# Substitutions in a nanobody against a Streptomyces HEPN domain protein

The target was a SAV-6107-like HEPN domain-containing protein from Streptomyces.

Target sequence: MTASPEAFVTAAGDLLRPPPGTVHTLAPGLRARAAAVLLRMALDQALDLYWQRITPSMTRIGKHRMLCLEWYAGHETARRCRTTWSALSAACHYRTYELPPTPAEIHTRLSQVTDLLMVLRAEPATMPAVRAPGL

Starting nanobody, numbered sequentially along the chain: QVQLVESGGGLVQAGGSLRLSCAASGSISNILAMGWYRQAPGKQRELVAAIRSLGYTNYADSVKGRFTLSRDNAKNTVYLQMNSLKPEDTAVYYCNVLVRGSYWGQGTQVTVSS

Predicted structure:
């Protein structure tokens, strides 16, 4: 059973803003990276749920899923998904000689993912009469 | 685990106003966002307005300038002030809350007569 996108976002938030009096054993940079991983998982799960609702055949088509997202969800939503995904991916895969992502950077990503969860739960305004290009 | 109570719908003439409210209770300690969606008969559900925990709001283009979303944190309640209503705003309005999952209210009918 995969955890919900909201659960991943909540866990990421807890890593970034621990409750008062809580002491984490991880350095802030490691907490920020762990939060970025959780946020990427949240966005992945949200997109999987979106595709299962709109057209289940899309759940197994890797790179074409993002290319087709503009057709189904609109240009702005697709752009926001792509840019947020890329930023999270960069934060997850920084090189060993680079500085890790800061908590402030990941707080911005948390806000972006939260907004996308709300947007992706809307249904398309109209199902197209013509299906997306044959993938 | 989360209960949502919507109220404030009803019948109103075009150009009129209504205020919807949605009160959340239960397991709500970490609300990420609250929002309103609407669904007209035979149409798909669309996002109307959403608010994050620190007050950032997002509105559908069709309602910008006419609808205002606000939140009372003490009551865990959001209000949707709907002004300059049009017949195309007729729909069932659903509240949605993001916590550890997604929870929907039962809906409240808004009917705008011409």

All structures and binding outcomes here were predicted from computed models of the interface, and none was measured.

## R100G

The first candidate removed the side chain of binder Arg100, a CDR3 residue whose backbone hydrogen-bonded to target Ser4. It ranked worse than the starting design. Its placement on the target was too uncertain to assign contacts, but glycine's flexibility may have loosened the loop.

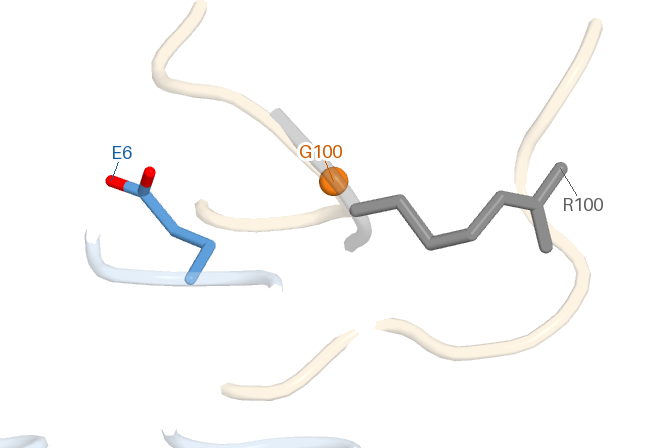
R100G near target Glu6, with the old side chain in gray, the new one in orange and target residues in blue. In every panel, a dashed line is a polar contact in that particular model; some don't hold up in repeat predictions, and the text doesn't count them.

## R100F

Binder Arg100, with its backbone bond to target Ser4, was next replaced by phenylalanine. This candidate scored below the starting design and had no reliable binding geometry. A rigid, nonpolar ring may have suited the polar surroundings of target Ser4 and Glu6 poorly.

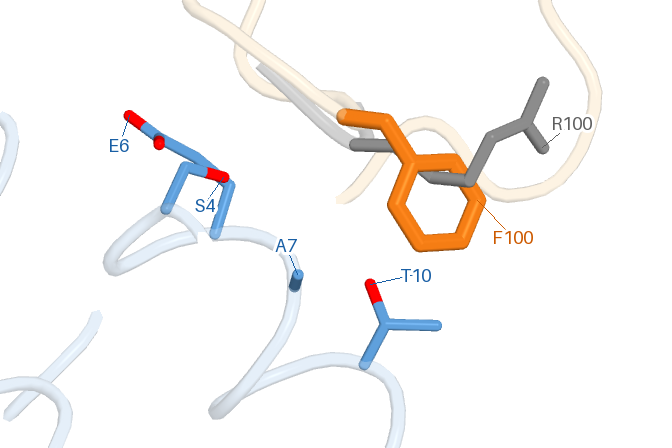
R100F with target Ser4, Glu6, Ala7 and Thr10.

## R100Y and S102K

Two CDR3 residues changed together: Arg100, bonded to target Ser4, and Ser102, which lay against target Arg121 and hydrogen-bonded to it. The pair was predicted to destabilize the complex. No dependable contacts emerged. Lysine could have repelled Arg121, although its effect could not be separated from the tyrosine's.

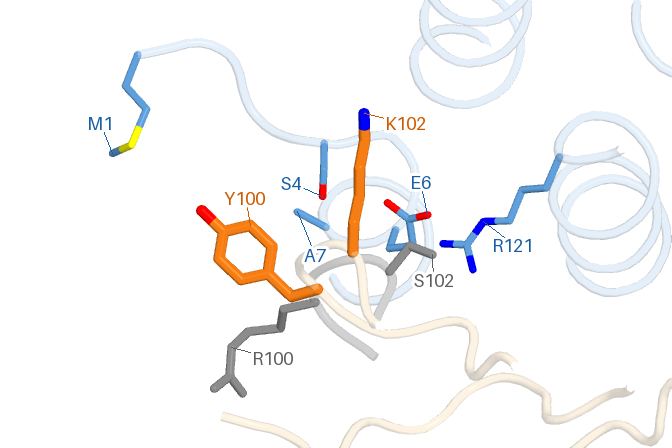
R100Y and S102K with target Met1, Ser4, Glu6, Ala7 and Arg121.

## R52Y and G101N

In the binder's CDR2, Arg52 lay along target Ser111, Thr114 and Asp115, forming a salt bridge with the aspartate. It became tyrosine, while CDR3 Gly101, which grazed target Ser4 and Glu6, became asparagine. A weaker binder was expected. The pose was unresolved, and either the bulky ring or the loss of glycine's freedom might have been responsible.

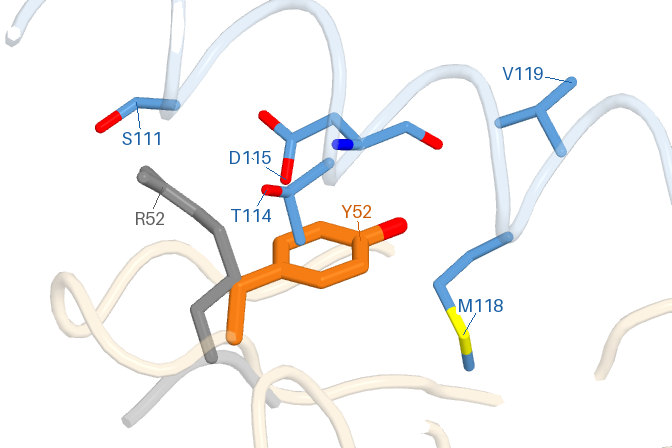
R52Y, overlaid on the earlier pose, with target Ser111, Thr114, Asp115, Met118 and Val119.

## L32F

Binder Leu32 in CDR1 rested against Glu6 and Val9 of a target helix. With phenylalanine there, the candidate ranked worse and could not be placed with confidence. Both side chains are hydrophobic, so the larger, flatter shape was the likelier difficulty.

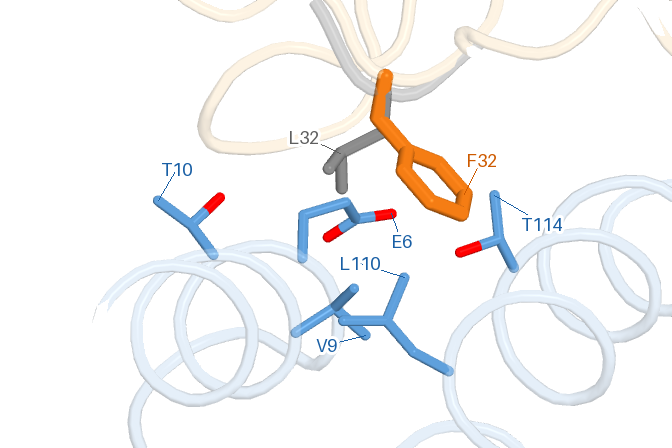
L32F, overlaid on the earlier pose, with target Glu6, Val9, Thr10, Leu110 and Thr114.

## A33S

The methyl group of binder Ala33, also in CDR1, met target Met118. Substituting serine gave a candidate that scored below the starting design. Its contacts were uncertain, but burying a hydroxyl against methionine would plausibly have cost hydration without supplying a good hydrogen-bond partner.

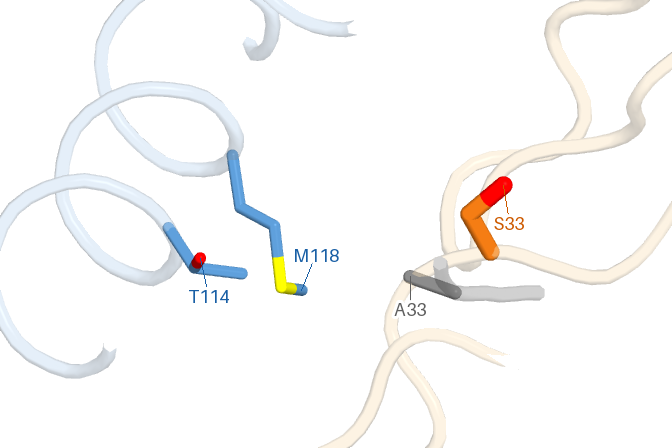
A33S with target Thr114 and Met118.

## M34I and S102R

Binder Met34 in CDR1, in marginal contact with target Met118, became isoleucine, and Ser102, hydrogen-bonded to target Arg121, became arginine. This candidate was expected to be a weaker binder, and its orientation remained doubtful. The new arginine may have crowded or repelled Arg121, or the branched isoleucine may have disturbed the nanobody's own packing.

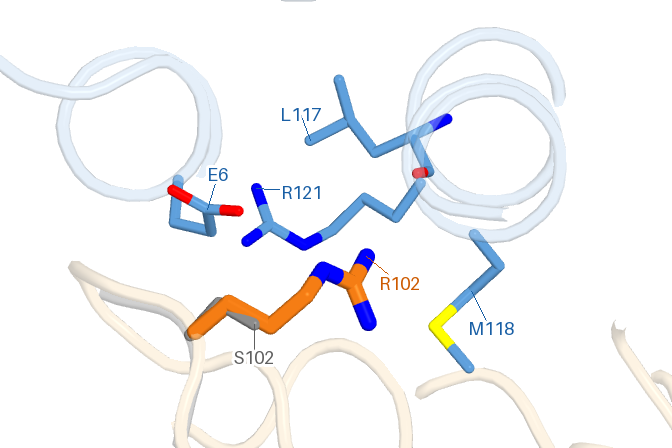
S102R, overlaid on the earlier pose, with target Glu6, Leu117, Met118 and Arg121.

## R52K and S102P

Lysine replaced binder Arg52, the salt-bridge partner of target Asp115, and proline replaced Ser102 beside target Arg121. Together they ranked worse, with no trustworthy pose. Lysine preserved the charge but altered the hydrogen-bonding geometry, while proline removed a hydroxyl and constrained the backbone. Either could have mattered.

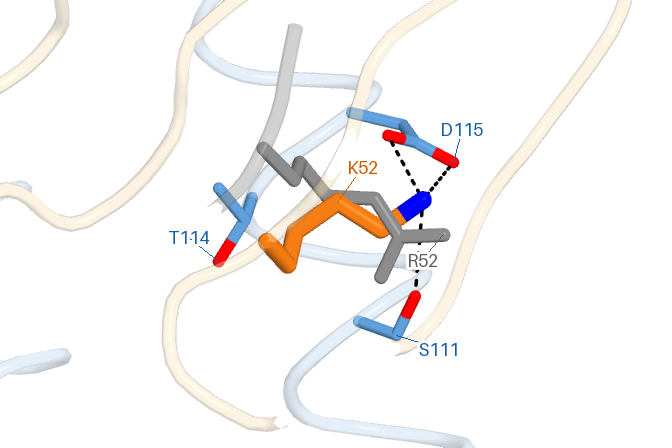
R52K with target Ser111, Thr114 and Asp115.

## G101D

Aspartate was introduced at binder Gly101, which only brushed target Ser4 and Glu6. The candidate ranked about level with the starting design and was not adopted. Its pose was uncertain, so contacts could not explain why an acid near Glu6 made so little difference.

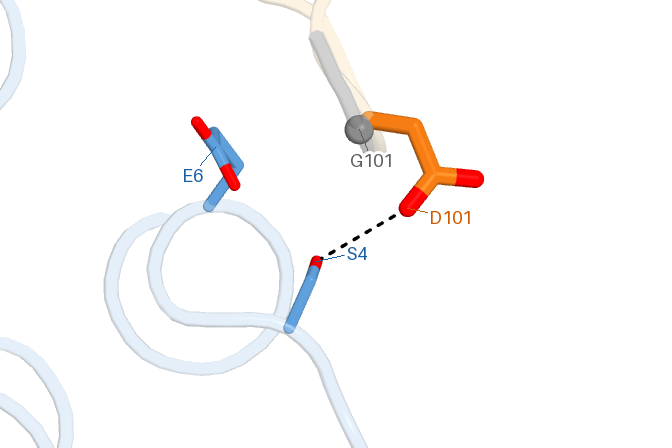
G101D with target Ser4 and Glu6.

## S102Y

Binder Ser102, the hydrogen-bond partner of target Arg121, was changed on its own to tyrosine. The substitution was predicted to destabilize the complex. No reliable arrangement was obtained, but the result, like the paired changes at this position, was consistent with limited room beside Arg121.

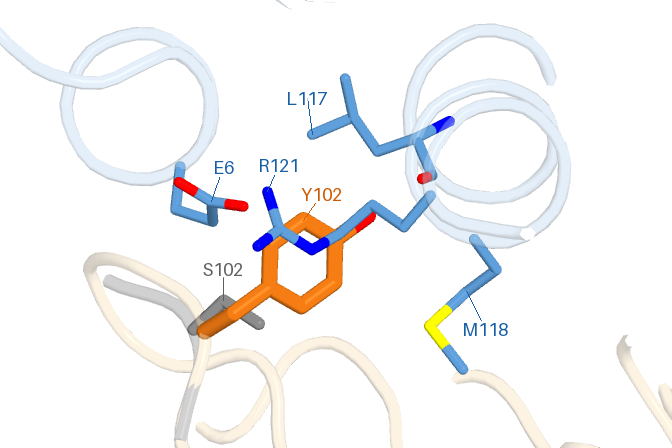
S102Y, overlaid on the earlier pose, with target Glu6, Leu117, Met118 and Arg121.

## R52L

Leucine took the place of binder Arg52 along target Ser111, Thr114 and Asp115. The candidate scored below the starting design, and its binding mode was unclear. A purely hydrocarbon side chain could not hydrogen-bond to this polar stretch of helix, which probably accounted for the loss.

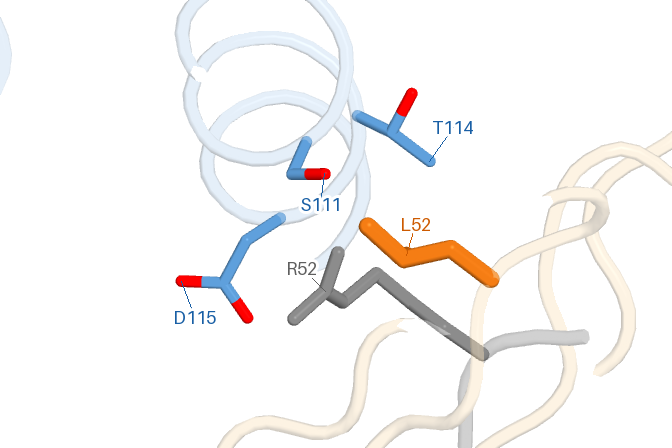
R52L with target Ser111, Thr114 and Asp115.

## G101Y

Binder Gly101, at the edge of contact with target Ser4 and Glu6, became tyrosine. This candidate ranked worse and yielded no dependable contacts. Since aspartate had been tolerated, the ring's bulk seemed a likelier cause than the loss of glycine itself.

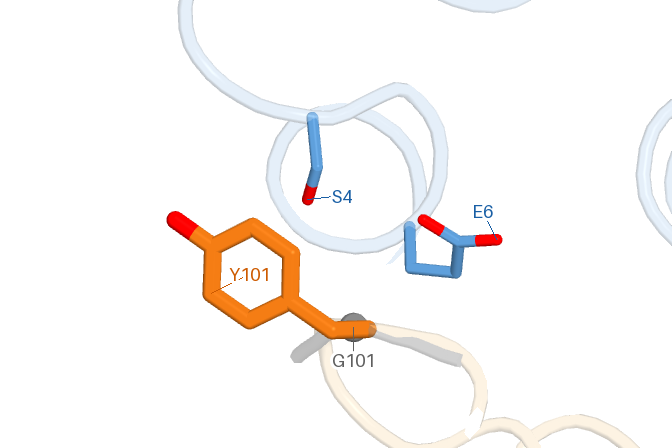
G101Y, overlaid on the earlier pose, with target Ser4 and Glu6.

## R100K

Binder Arg100, whose backbone bonded to target Ser4, was exchanged for lysine. The candidate ranked better and replaced the starting sequence as the best design so far. Lys100 lacked the Ser4 bond and only grazed target Glu6, but binder Leu98 gained contact with target Arg121. A slimmer, still positive side chain may have let CDR3 settle closer to the target, which glycine and the aromatic residues apparently had not.

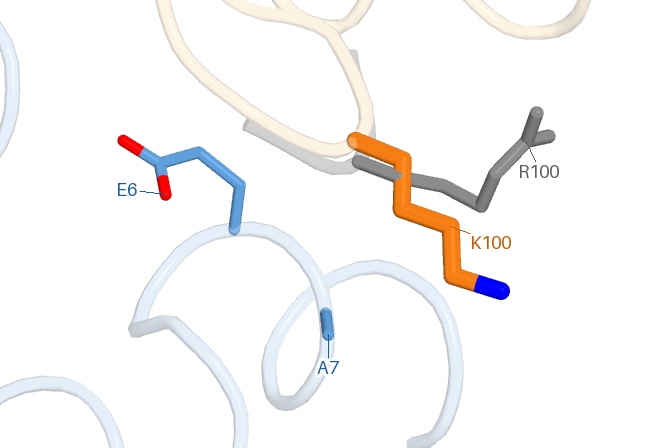
R100K with target Glu6 and Ala7.

## L54G

With R100K retained, glycine replaced binder Leu54, a CDR2 residue with no persistent target contact. This candidate scored above the best design so far and was carried forward. Gly54 also made no lasting contact, so the interface offered no explanation, though glycine may have eased the loop's turn.

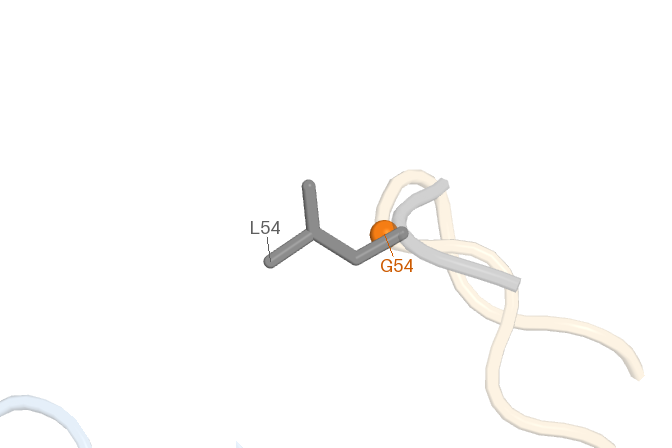
L54G, with no target residue close enough to be drawn.

## R52Q and Y56S

On the R100K and L54G background, two CDR2 residues changed. Arg52, salt-bridged to target Asp115, became glutamine, and Tyr56, which skimmed the same aspartate, became serine. The candidate was expected to be a stronger binder than the best design so far, and both substitutions were kept.

Gln52 hydrogen-bonded to the side chain and backbone of target Ser111 and stayed against Thr114. Ser56 lightly touched Ser111, and binder Asn58 gained contact with Asp115. The amide's bonds may have compensated for the salt bridge in a way that leucine, tyrosine and lysine could not, while the smaller serine may have made room for Asn58. Neither substitution was tested alone, so the gain belonged to the pair.

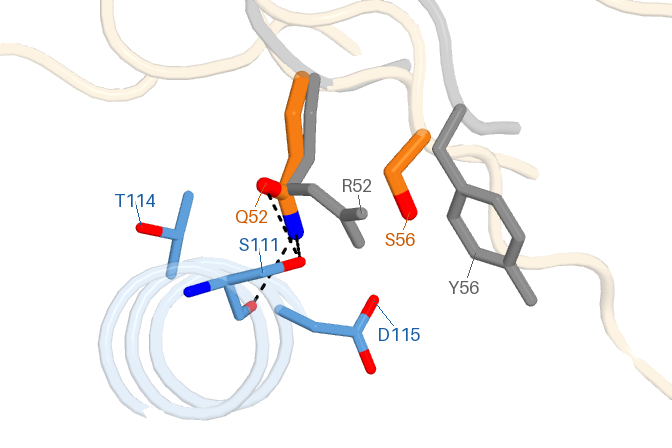
R52Q and Y56S with target Ser111, Thr114 and Asp115.

## The resulting design

The best design overall carried R52Q, L54G, Y56S and R100K. It ranked far better than the start, and its predicted interface was moderately confident.

Final sequence: QVQLVESGGGLVQAGGSLRLSCAASGSISNILAMGWYRQAPGKQRELVAAIQSGGSTNYADSVKGRFTLSRDNAKNTVYLQMNSLKPEDTAVYYCNVLVKGSYWGQGTQVTVSS

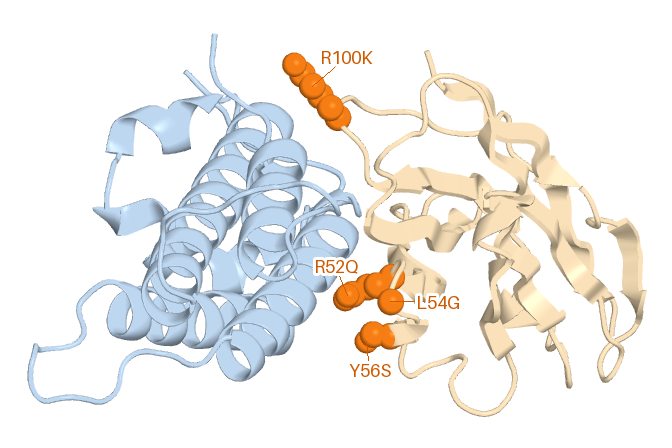
The final complex, with the target in pale blue, the binder in pale orange and the changed side chains as orange spheres.

## What the predictions favored against this target

The modelled interface centered on target Met118, enclosed by binder Ala33, Tyr37, Leu47, Ala50 and Leu98. The predictions favored keeping the small, nonpolar Ala33 there, and leucine at binder position 32 against target Glu6 and Val9. Framework residues also contributed, though they were never varied: Tyr37 bonded to the Met118 backbone, and Gln44 and Arg45 held target Glu123.

Target Arg121 anchored CDR3, hydrogen-bonding in the final model to binder Asn96 and the backbones of Val97, Val99 and Gly101. The preferred loop had lysine at position 100, now resting against target Ser4, a small residue at 101 and serine at 102, although that serine no longer contacted Arg121.

Along target Ser111 to Asp115, the predictions favored neutral hydrogen-bonding side chains: Gln52 together with Ser56, and Asn58 bonded to Asp115. The original salt bridge was dispensable in that combination, and glycine was preferred at position 54, away from the target.

The substitutions to avoid, on these predictions, were aromatic rings at binder positions 32 and 100 to 102, glycine at 100, serine at 33 and leucine at 52. Positive residues or proline at 102, and tyrosine or lysine at 52, were also suspect, but had been tested only in pairs.